# Side-chain replacements in a minibinder against TIM50-B

The target was the FCP1 homology domain of mitochondrial import inner membrane translocase subunit TIM50-B from Drosophila melanogaster.

Target sequence: YVQPPYTLVLEIKDVLVHPDWTYETGWRFKKRPGVDVFLKECAKYFEIVVYTAEQGVTVFPLVDALDPNGCIMYRLVRDSTHFDGGHHVKNLDNLNRDLKRVVVVDWDRNSTKFHPSNSFSIPRWSGNDNDTTLFELTSFLSVL

Starting binder: MSASSPDLERQNSTPEEYRALLARMNRIAALFFRANPGNEVARRLFDERVERIRRHFRRRHGQ

The two are predicted to dock like this:
């Protein structure tokens, strides 16, 4: 069976993780509540791609730690963005996918402004433990 | 292939269950579409899913 999957494009910083500092760990990335369930459930229905303005040296070790089960298929970093008007803007043409089957999740509408028809803006995560956004997003994406 | 949980159509076979399914789907989606009215791709995916559910219900009940 060969039918192209739907593609879910995710920002990582302030969508899935937030930088955090403690005496015990130093600088680390704190996981947004529900991120493990979110990745596992979405991988059943979507090809998951991370697309971020961060550089590969930061992103690749972070994704390896965040996603030990390999739910994330591809990782696009700063080199795949277009700098426009002070923003690193994502260009979905770099996916080589049918854009009618691509959904993008980010908090920053400036980073997705080339593709408003594909983009959902969700609340920027500040690191608060009582955030429920990924649980709600899991439910929503499951009915698409 | 559906982008969501398989067999929603099979699991909701009576007219009452069918209406409840569509109502639940609309409630789940409403928050995201209200905040993002311009996401035409996700709207199309959602509408196609609803139509597949309607078509399945019609076949099951001869309508």

All structures and effects on binding described here were computed predictions, not laboratory measurements.

## Round 1: P6->A + R10->Q + R60->N

In the binder's first helix, P6 rested against target Y45, while R10 had no lasting partner, nor did R60 in the third helix. Replacing all three was predicted to leave binding about the same, so the starting design remained the parent. A6 only grazed target Y1 and Y45, but new hydrogen bonds from binder S4, S5 and E9 may have compensated.

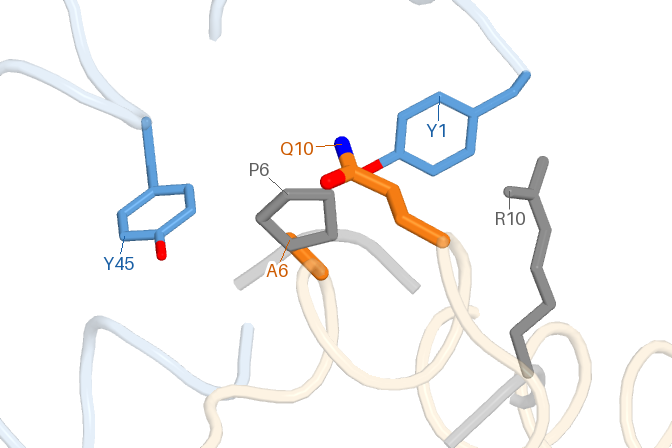
P6->A + R10->Q near target Y1 and Y45, with old side chains gray, new ones orange and target residues blue. Dashes in these pictures mark polar contacts in a single prediction; some don't hold up in repeat predictions, and the text doesn't count them.

## Round 2: P6->A + R10->Q + S13->Y + A35->S

Two replacements returned, joined by changes at binder S13, a loop residue without steady contacts, and A35 in the second helix, whose backbone hydrogen-bonded to target R109. This combination was predicted to improve binding slightly and became the parent. S35 kept the backbone bond, and binder S4, S5 and A6 all engaged target Y45. That may have helped, although no replacement could be credited individually.

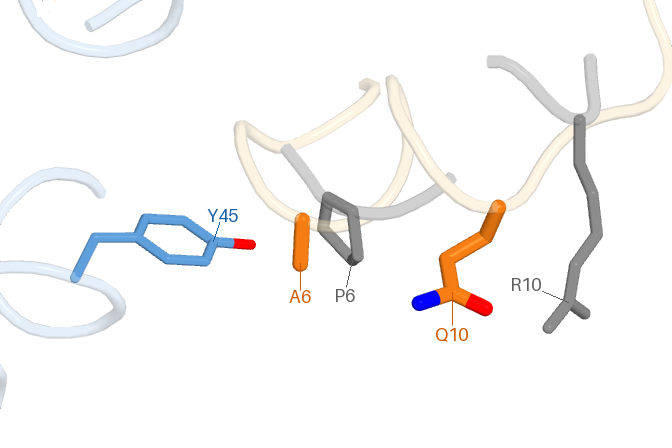
P6->A + R10->Q near target Y45.

## Round 3: N39->L + E40->A

Binder N39, in the loop before the third helix, hydrogen-bonded to the backbone of target N118 and S119. Its neighbor E40 paired backbone to backbone with target S117. The replacements were predicted to impair binding and were dropped. A40 preserved its bond, whereas L39 lay against target S119, F120 and F140 without hydrogen bonding. Leucine lacks asparagine's side-chain amide, and nonpolar contact was probably a poor substitute.

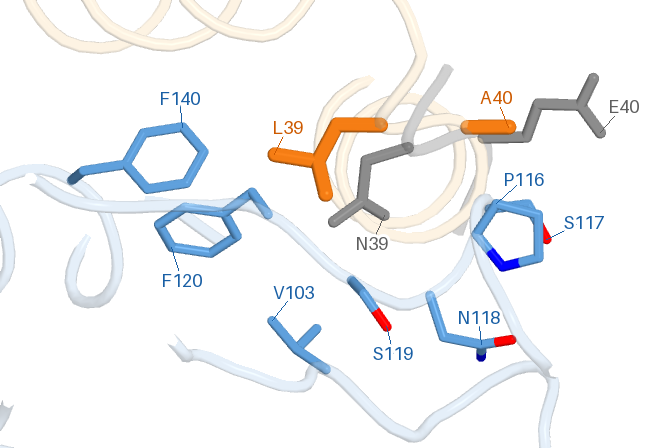
N39->L + E40->A with target S117, N118, S119, F120 and F140.

## Round 4: S4->L + F32->W

Binder S4 hydrogen-bonded to target Y45, and F32, in the second helix, sat against target E136, L137 and F140. Predicted to improve binding slightly, the pair was carried forward. L4 merely brushed target S142, but W32 kept the old partners and also reached target F120 and I122. Its larger ring may have offset the contacts that binder positions 4 and 5 lost with target Y45.

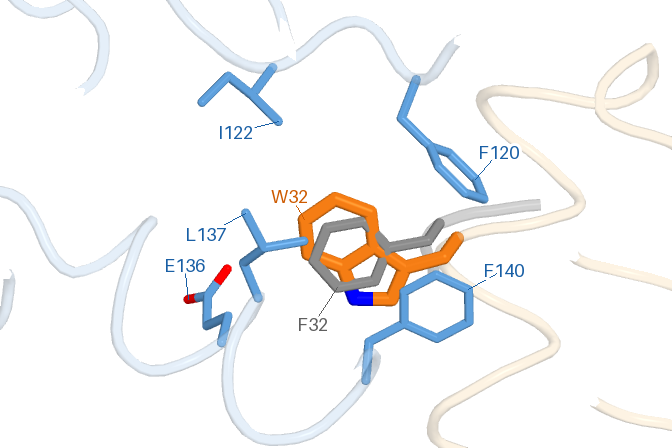
F32->W among target F120, I122, E136, L137 and F140.

## Round 5: A6->P + Y18->K + W32->F

In the parent, A6 skimmed target Y45, Y18 in the second helix had no regular partner, and W32 covered the largely hydrophobic patch around target F140. These changes were predicted to impair binding, and the parent stayed. P6 settled against target Y45, while F32 lost target F120 and I122. The smaller ring was not necessarily responsible, since lysine at position 18 might have affected the binder's own fold.

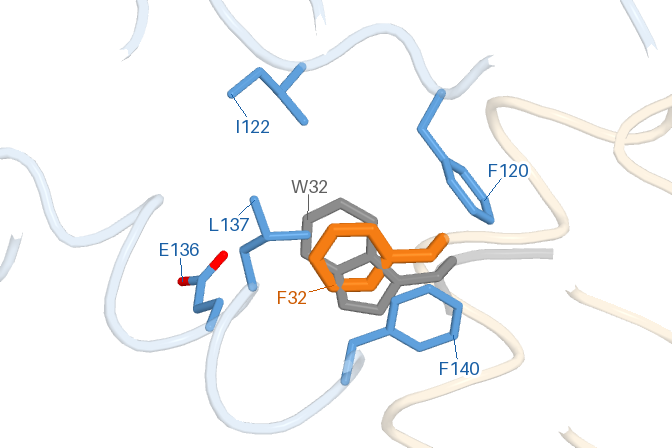
W32->F beside target F120, I122 and F140.

## Round 6: L4->S + A6->P + W32->L + E40->R

Binder L4 and A6 made only glancing contacts, W32 occupied the hydrophobic patch, and E40 held the backbone of target S117. Together the replacements were predicted to impair binding severely and were discarded. The binder could no longer be placed reliably, leaving no contacts to interpret. Leucine lacks a broad aromatic face, which made position 32 a plausible but unproven cause.

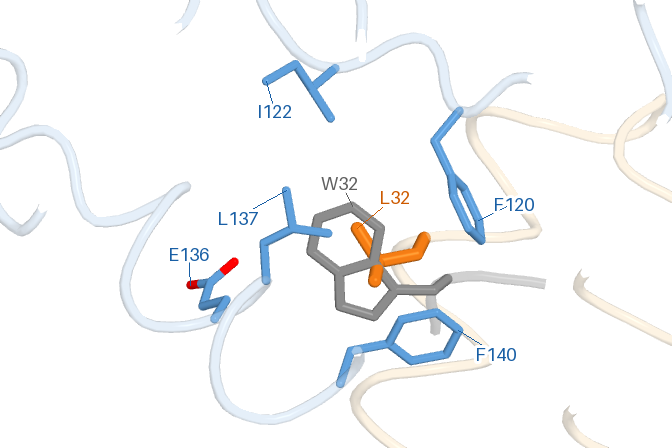
W32->L with target F120, L137 and F140.

## Round 7: N26->E + W32->F

Both positions lay in the binder's second helix, where N26 had no persistent contact and W32 reached across to target I122. The prediction was for impaired binding, so neither replacement was kept. F32 retained every partner except target I122, E26 found none, and binder R49 lost target L144. These modest shifts did not establish whether the added charge or the smaller ring mattered.

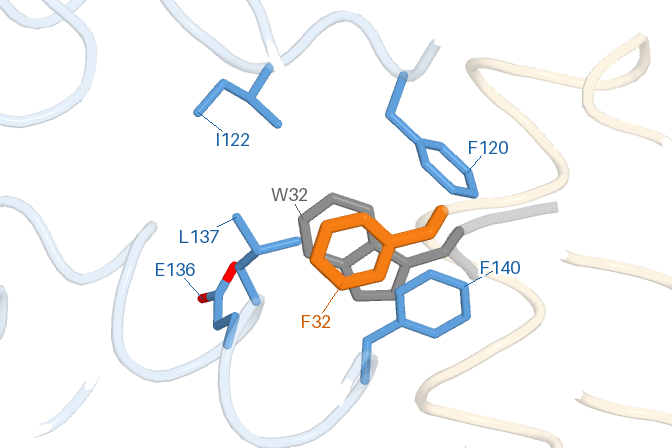
W32->F near target F120, I122 and L137.

## Round 8: A6->W + F33->Y

Binder A6 lightly touched target Y45, while F33 in the second helix leaned on target F120 and F140. This pair was predicted to impair binding greatly, and the parent stood. W6 made no stable contact and Y33 kept only target F140. Elsewhere, binder A29 lost target F140, and binder N39 lost its bond to target N118. Tyrosine's hydroxyl may have been hard to accommodate among nonpolar rings, though bulky W6 could also have contributed.

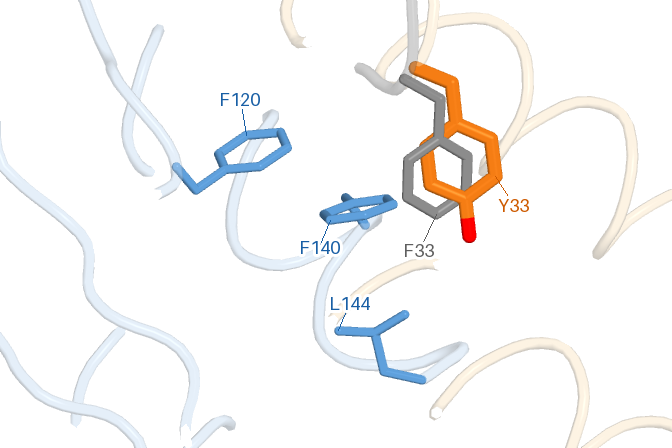
F33->Y with target F120, F140 and L144.

## Round 9: L4->H + S5->M + F46->M

Binder L4 and S5 hovered at the target's surface, whereas F46 in the third helix pressed against target V143 and L144. The set, predicted to impair binding, was rejected. H4 hydrogen-bonded to target Y45, but M5 had no steady partner and M46 scarcely reached the two helix residues. Flexible methionine probably supported that part of the interface less well than a rigid ring.

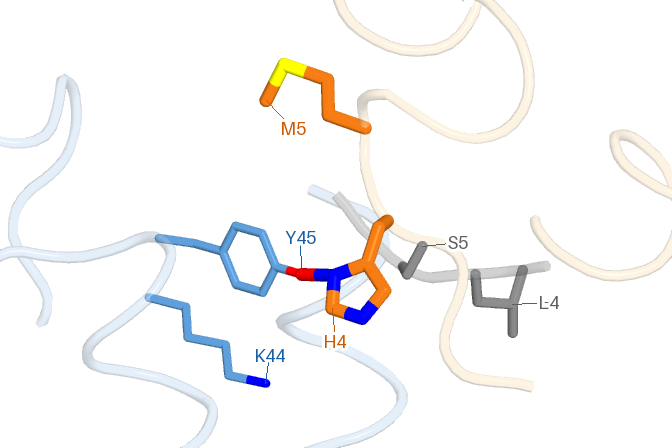
L4->H + S5->M near target K44 and Y45, with the old binder laid onto the new pose.

## Round 10: L4->S + A6->S + W32->F + L45->R

Alongside binder L4, A6 and W32, this round changed L45, a third-helix residue lying against target Y6. Binding was predicted to be strongly impaired, and the parent was retained. R45 still met target Y6 and bonded to the backbone of target L144, but neighboring binder F46 lost target V143 and L144. A long, charged side chain may have disrupted hydrophobic contacts worth more than its new hydrogen bond.

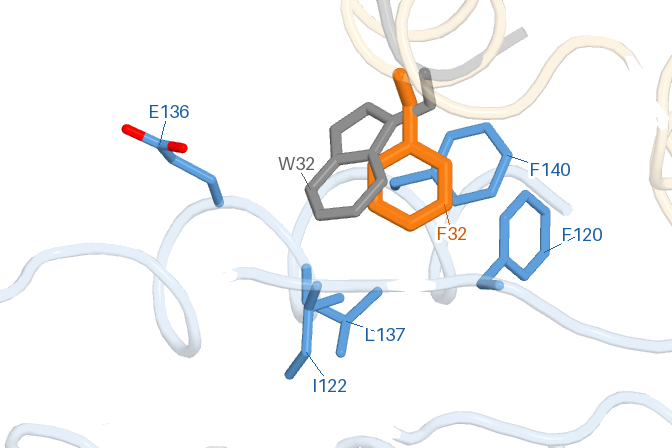
W32->F among target F120, I122, L137 and F140.

## Round 11: N39->H + E40->S + L45->K + R49->Y

Binder N39 and E40 held the target backbone from S117 to S119. Farther along, L45 touched target Y6, and R49 met target L144 and bonded to the backbone of target S142. Replacing all four was predicted to impair binding sharply, so none survived. No trustworthy bound arrangement emerged, perhaps because polar and hydrophobic anchors were disturbed at once.

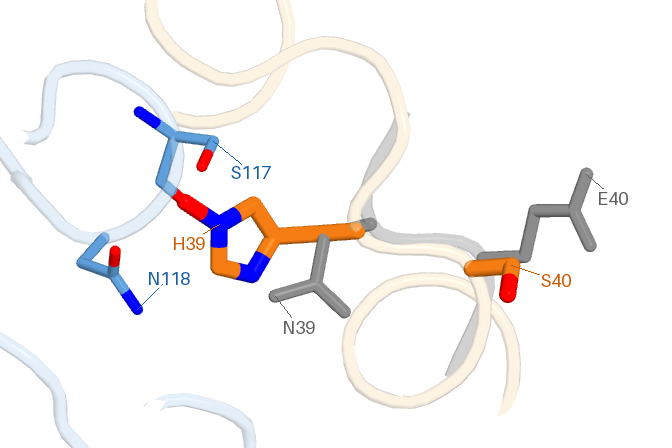
N39->H + E40->S near target S117 and N118, with the old binder laid onto the new pose.

## Round 12: A6->G + W32->L + R44->Q + L45->W

Binder R44, in the third helix, lay along target K100 and bonded to its backbone. Binder A6, W32 and L45 met target Y45, the hydrophobic patch and Y6, respectively. The replacements were predicted to impair binding heavily and were set aside. The binder's position was too uncertain to read contacts. Lost aromatic surface, glutamine's shorter reach and crowding by W45 were all possible causes.

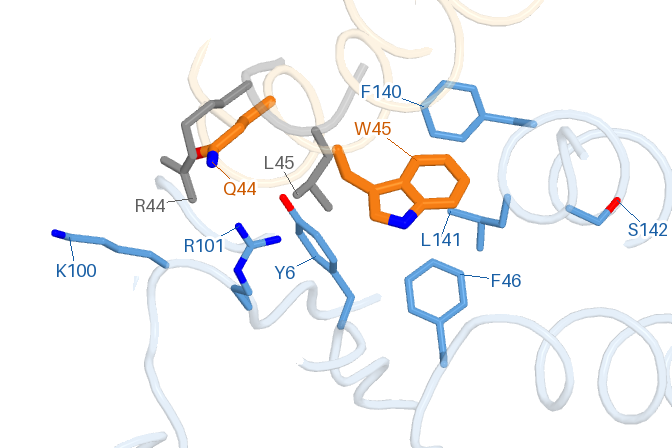
R44->Q + L45->W with target Y6, K100, R101 and F140.

## Round 13: L4->S + A6->S + L8->D + W32->F

Binder L4 and A6 grazed the target, L8 in the first helix had no consistent contact, and W32 spanned the patch. Predicted binding was essentially unchanged, leaving the parent in place. S4 hydrogen-bonded to target Y45, while F32 touched just target E136, L137 and F140. Tryptophan's extra reach thus seemed dispensable here. Round 10 shared three of these replacements, which strengthened the suspicion against L45->R.

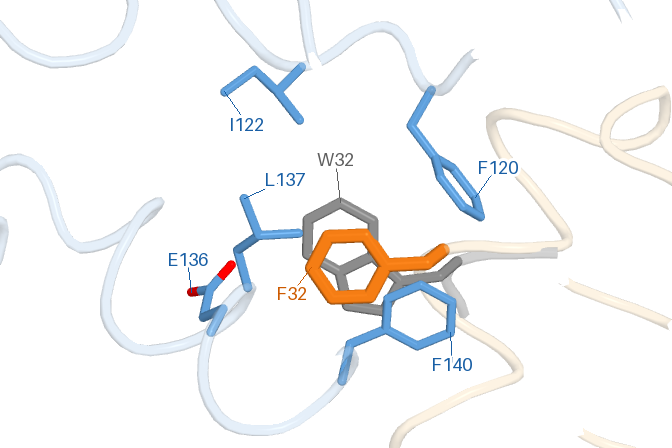
W32->F beside target E136, L137 and F140.

## Round 14: L4->Q + W32->F + F33->L

The adjacent binder rings W32 and F33 both contacted target F120 and F140, and binder L4 brushed target S142. This trio was predicted to impair binding and was not adopted. Q4 bonded to target Y45, and F32 and L33 still met both target rings, although binder V41 lost target K100. The contacts explained little, but shrinking two neighbors together may have loosened the fit.

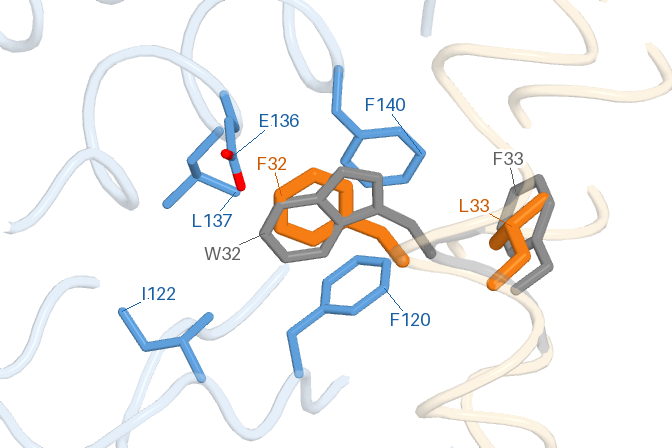
W32->F + F33->L with target F120, L137 and F140.

## Round 15: A6->P + E40->R

Binder A6 had marginal contact with target Y45, and E40 engaged target S117 through its backbone. The replacements made little difference to predicted binding, so the parent continued. R40 kept the backbone bond and added another to target S117, P6 rested on target Y45, and binder F33 lost target F120. The charge reversal was probably tolerated because a backbone interaction needs no particular side chain.

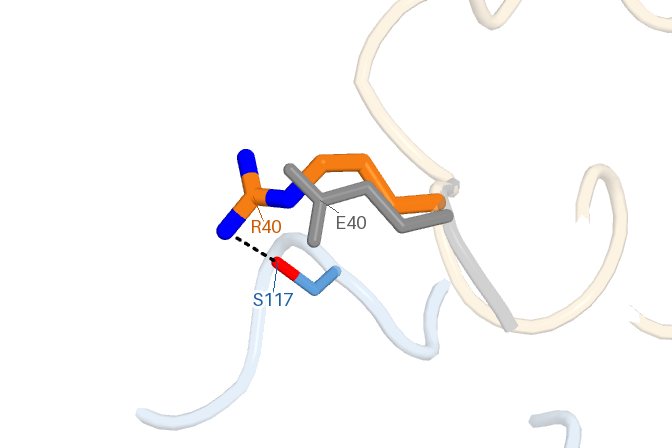
E40->R beside target S117.

## Round 16: Q11->R + L31->P + W32->F

Neither binder Q11, in a loop, nor L31, in the second helix, touched the target steadily, while W32 lay across the patch. These replacements were predicted to improve binding and were kept. R11 and P31 gained no lasting partners, and F32 met only target E136, L137 and F140, so contacts did not explain the gain. Proline usually disturbs a helix and might have reshaped this one favorably, but its effect was never isolated.

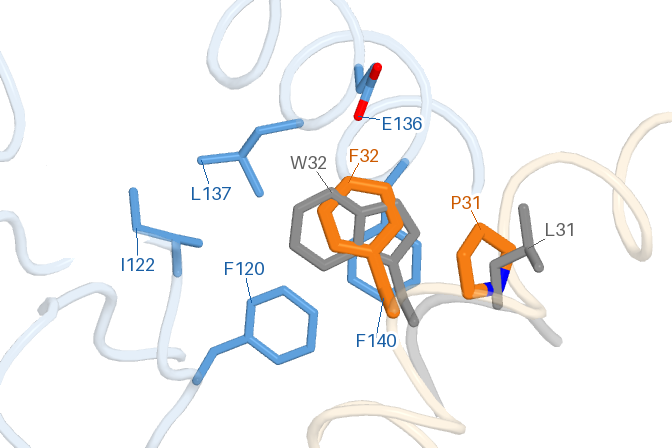
L31->P + W32->F near target E136, L137 and F140.

## The final design and what the target favored

The best design came from round 16. It carried S4->L + P6->A + R10->Q + Q11->R + S13->Y + L31->P + A35->S, together predicted to improve binding greatly over the start, with moderate confidence in the modelled interface.

Final binder: MSALSADLEQRNYTPEEYRALLARMNRIAAPFFRSNPGNEVARRLFDERVERIRRHFRRRHGQ

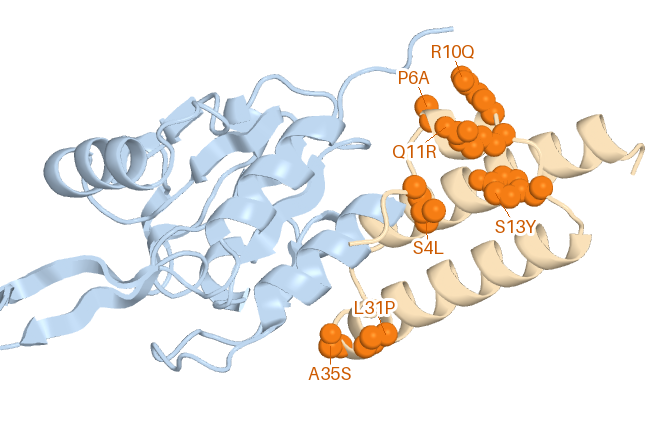
The whole final complex, with the target pale blue, the binder pale orange and side chains that differ from the start as orange spheres.

The predictions favored a hydrophobic binder face against the target helix running through L137, F140, V143 and L144. Binder M25, I28, A29, F32, F33 and F46 supplied it, with L45 against target Y6. Position 32 accepted phenylalanine or tryptophan, while the best designs kept phenylalanine at 33 and 46 and leucine at 45.

Beside that face, they favored hydrogen bonds to the target backbone: from binder N36 to S121, N39 to N118 and S119, and R44 to K100. Binder positions 40 and 41 held target S117 through their own backbones, and position 40 tolerated either charge. The binder's N-terminal residues varied more freely, and extra contacts there did not reliably help.

Because replacements always came in groups, the warnings remained inferences. The predictions argued against leucine at binder position 32, tyrosine or leucine at 33, loss of the amide at 39, charged or very bulky side chains at 45, and methionine at 46.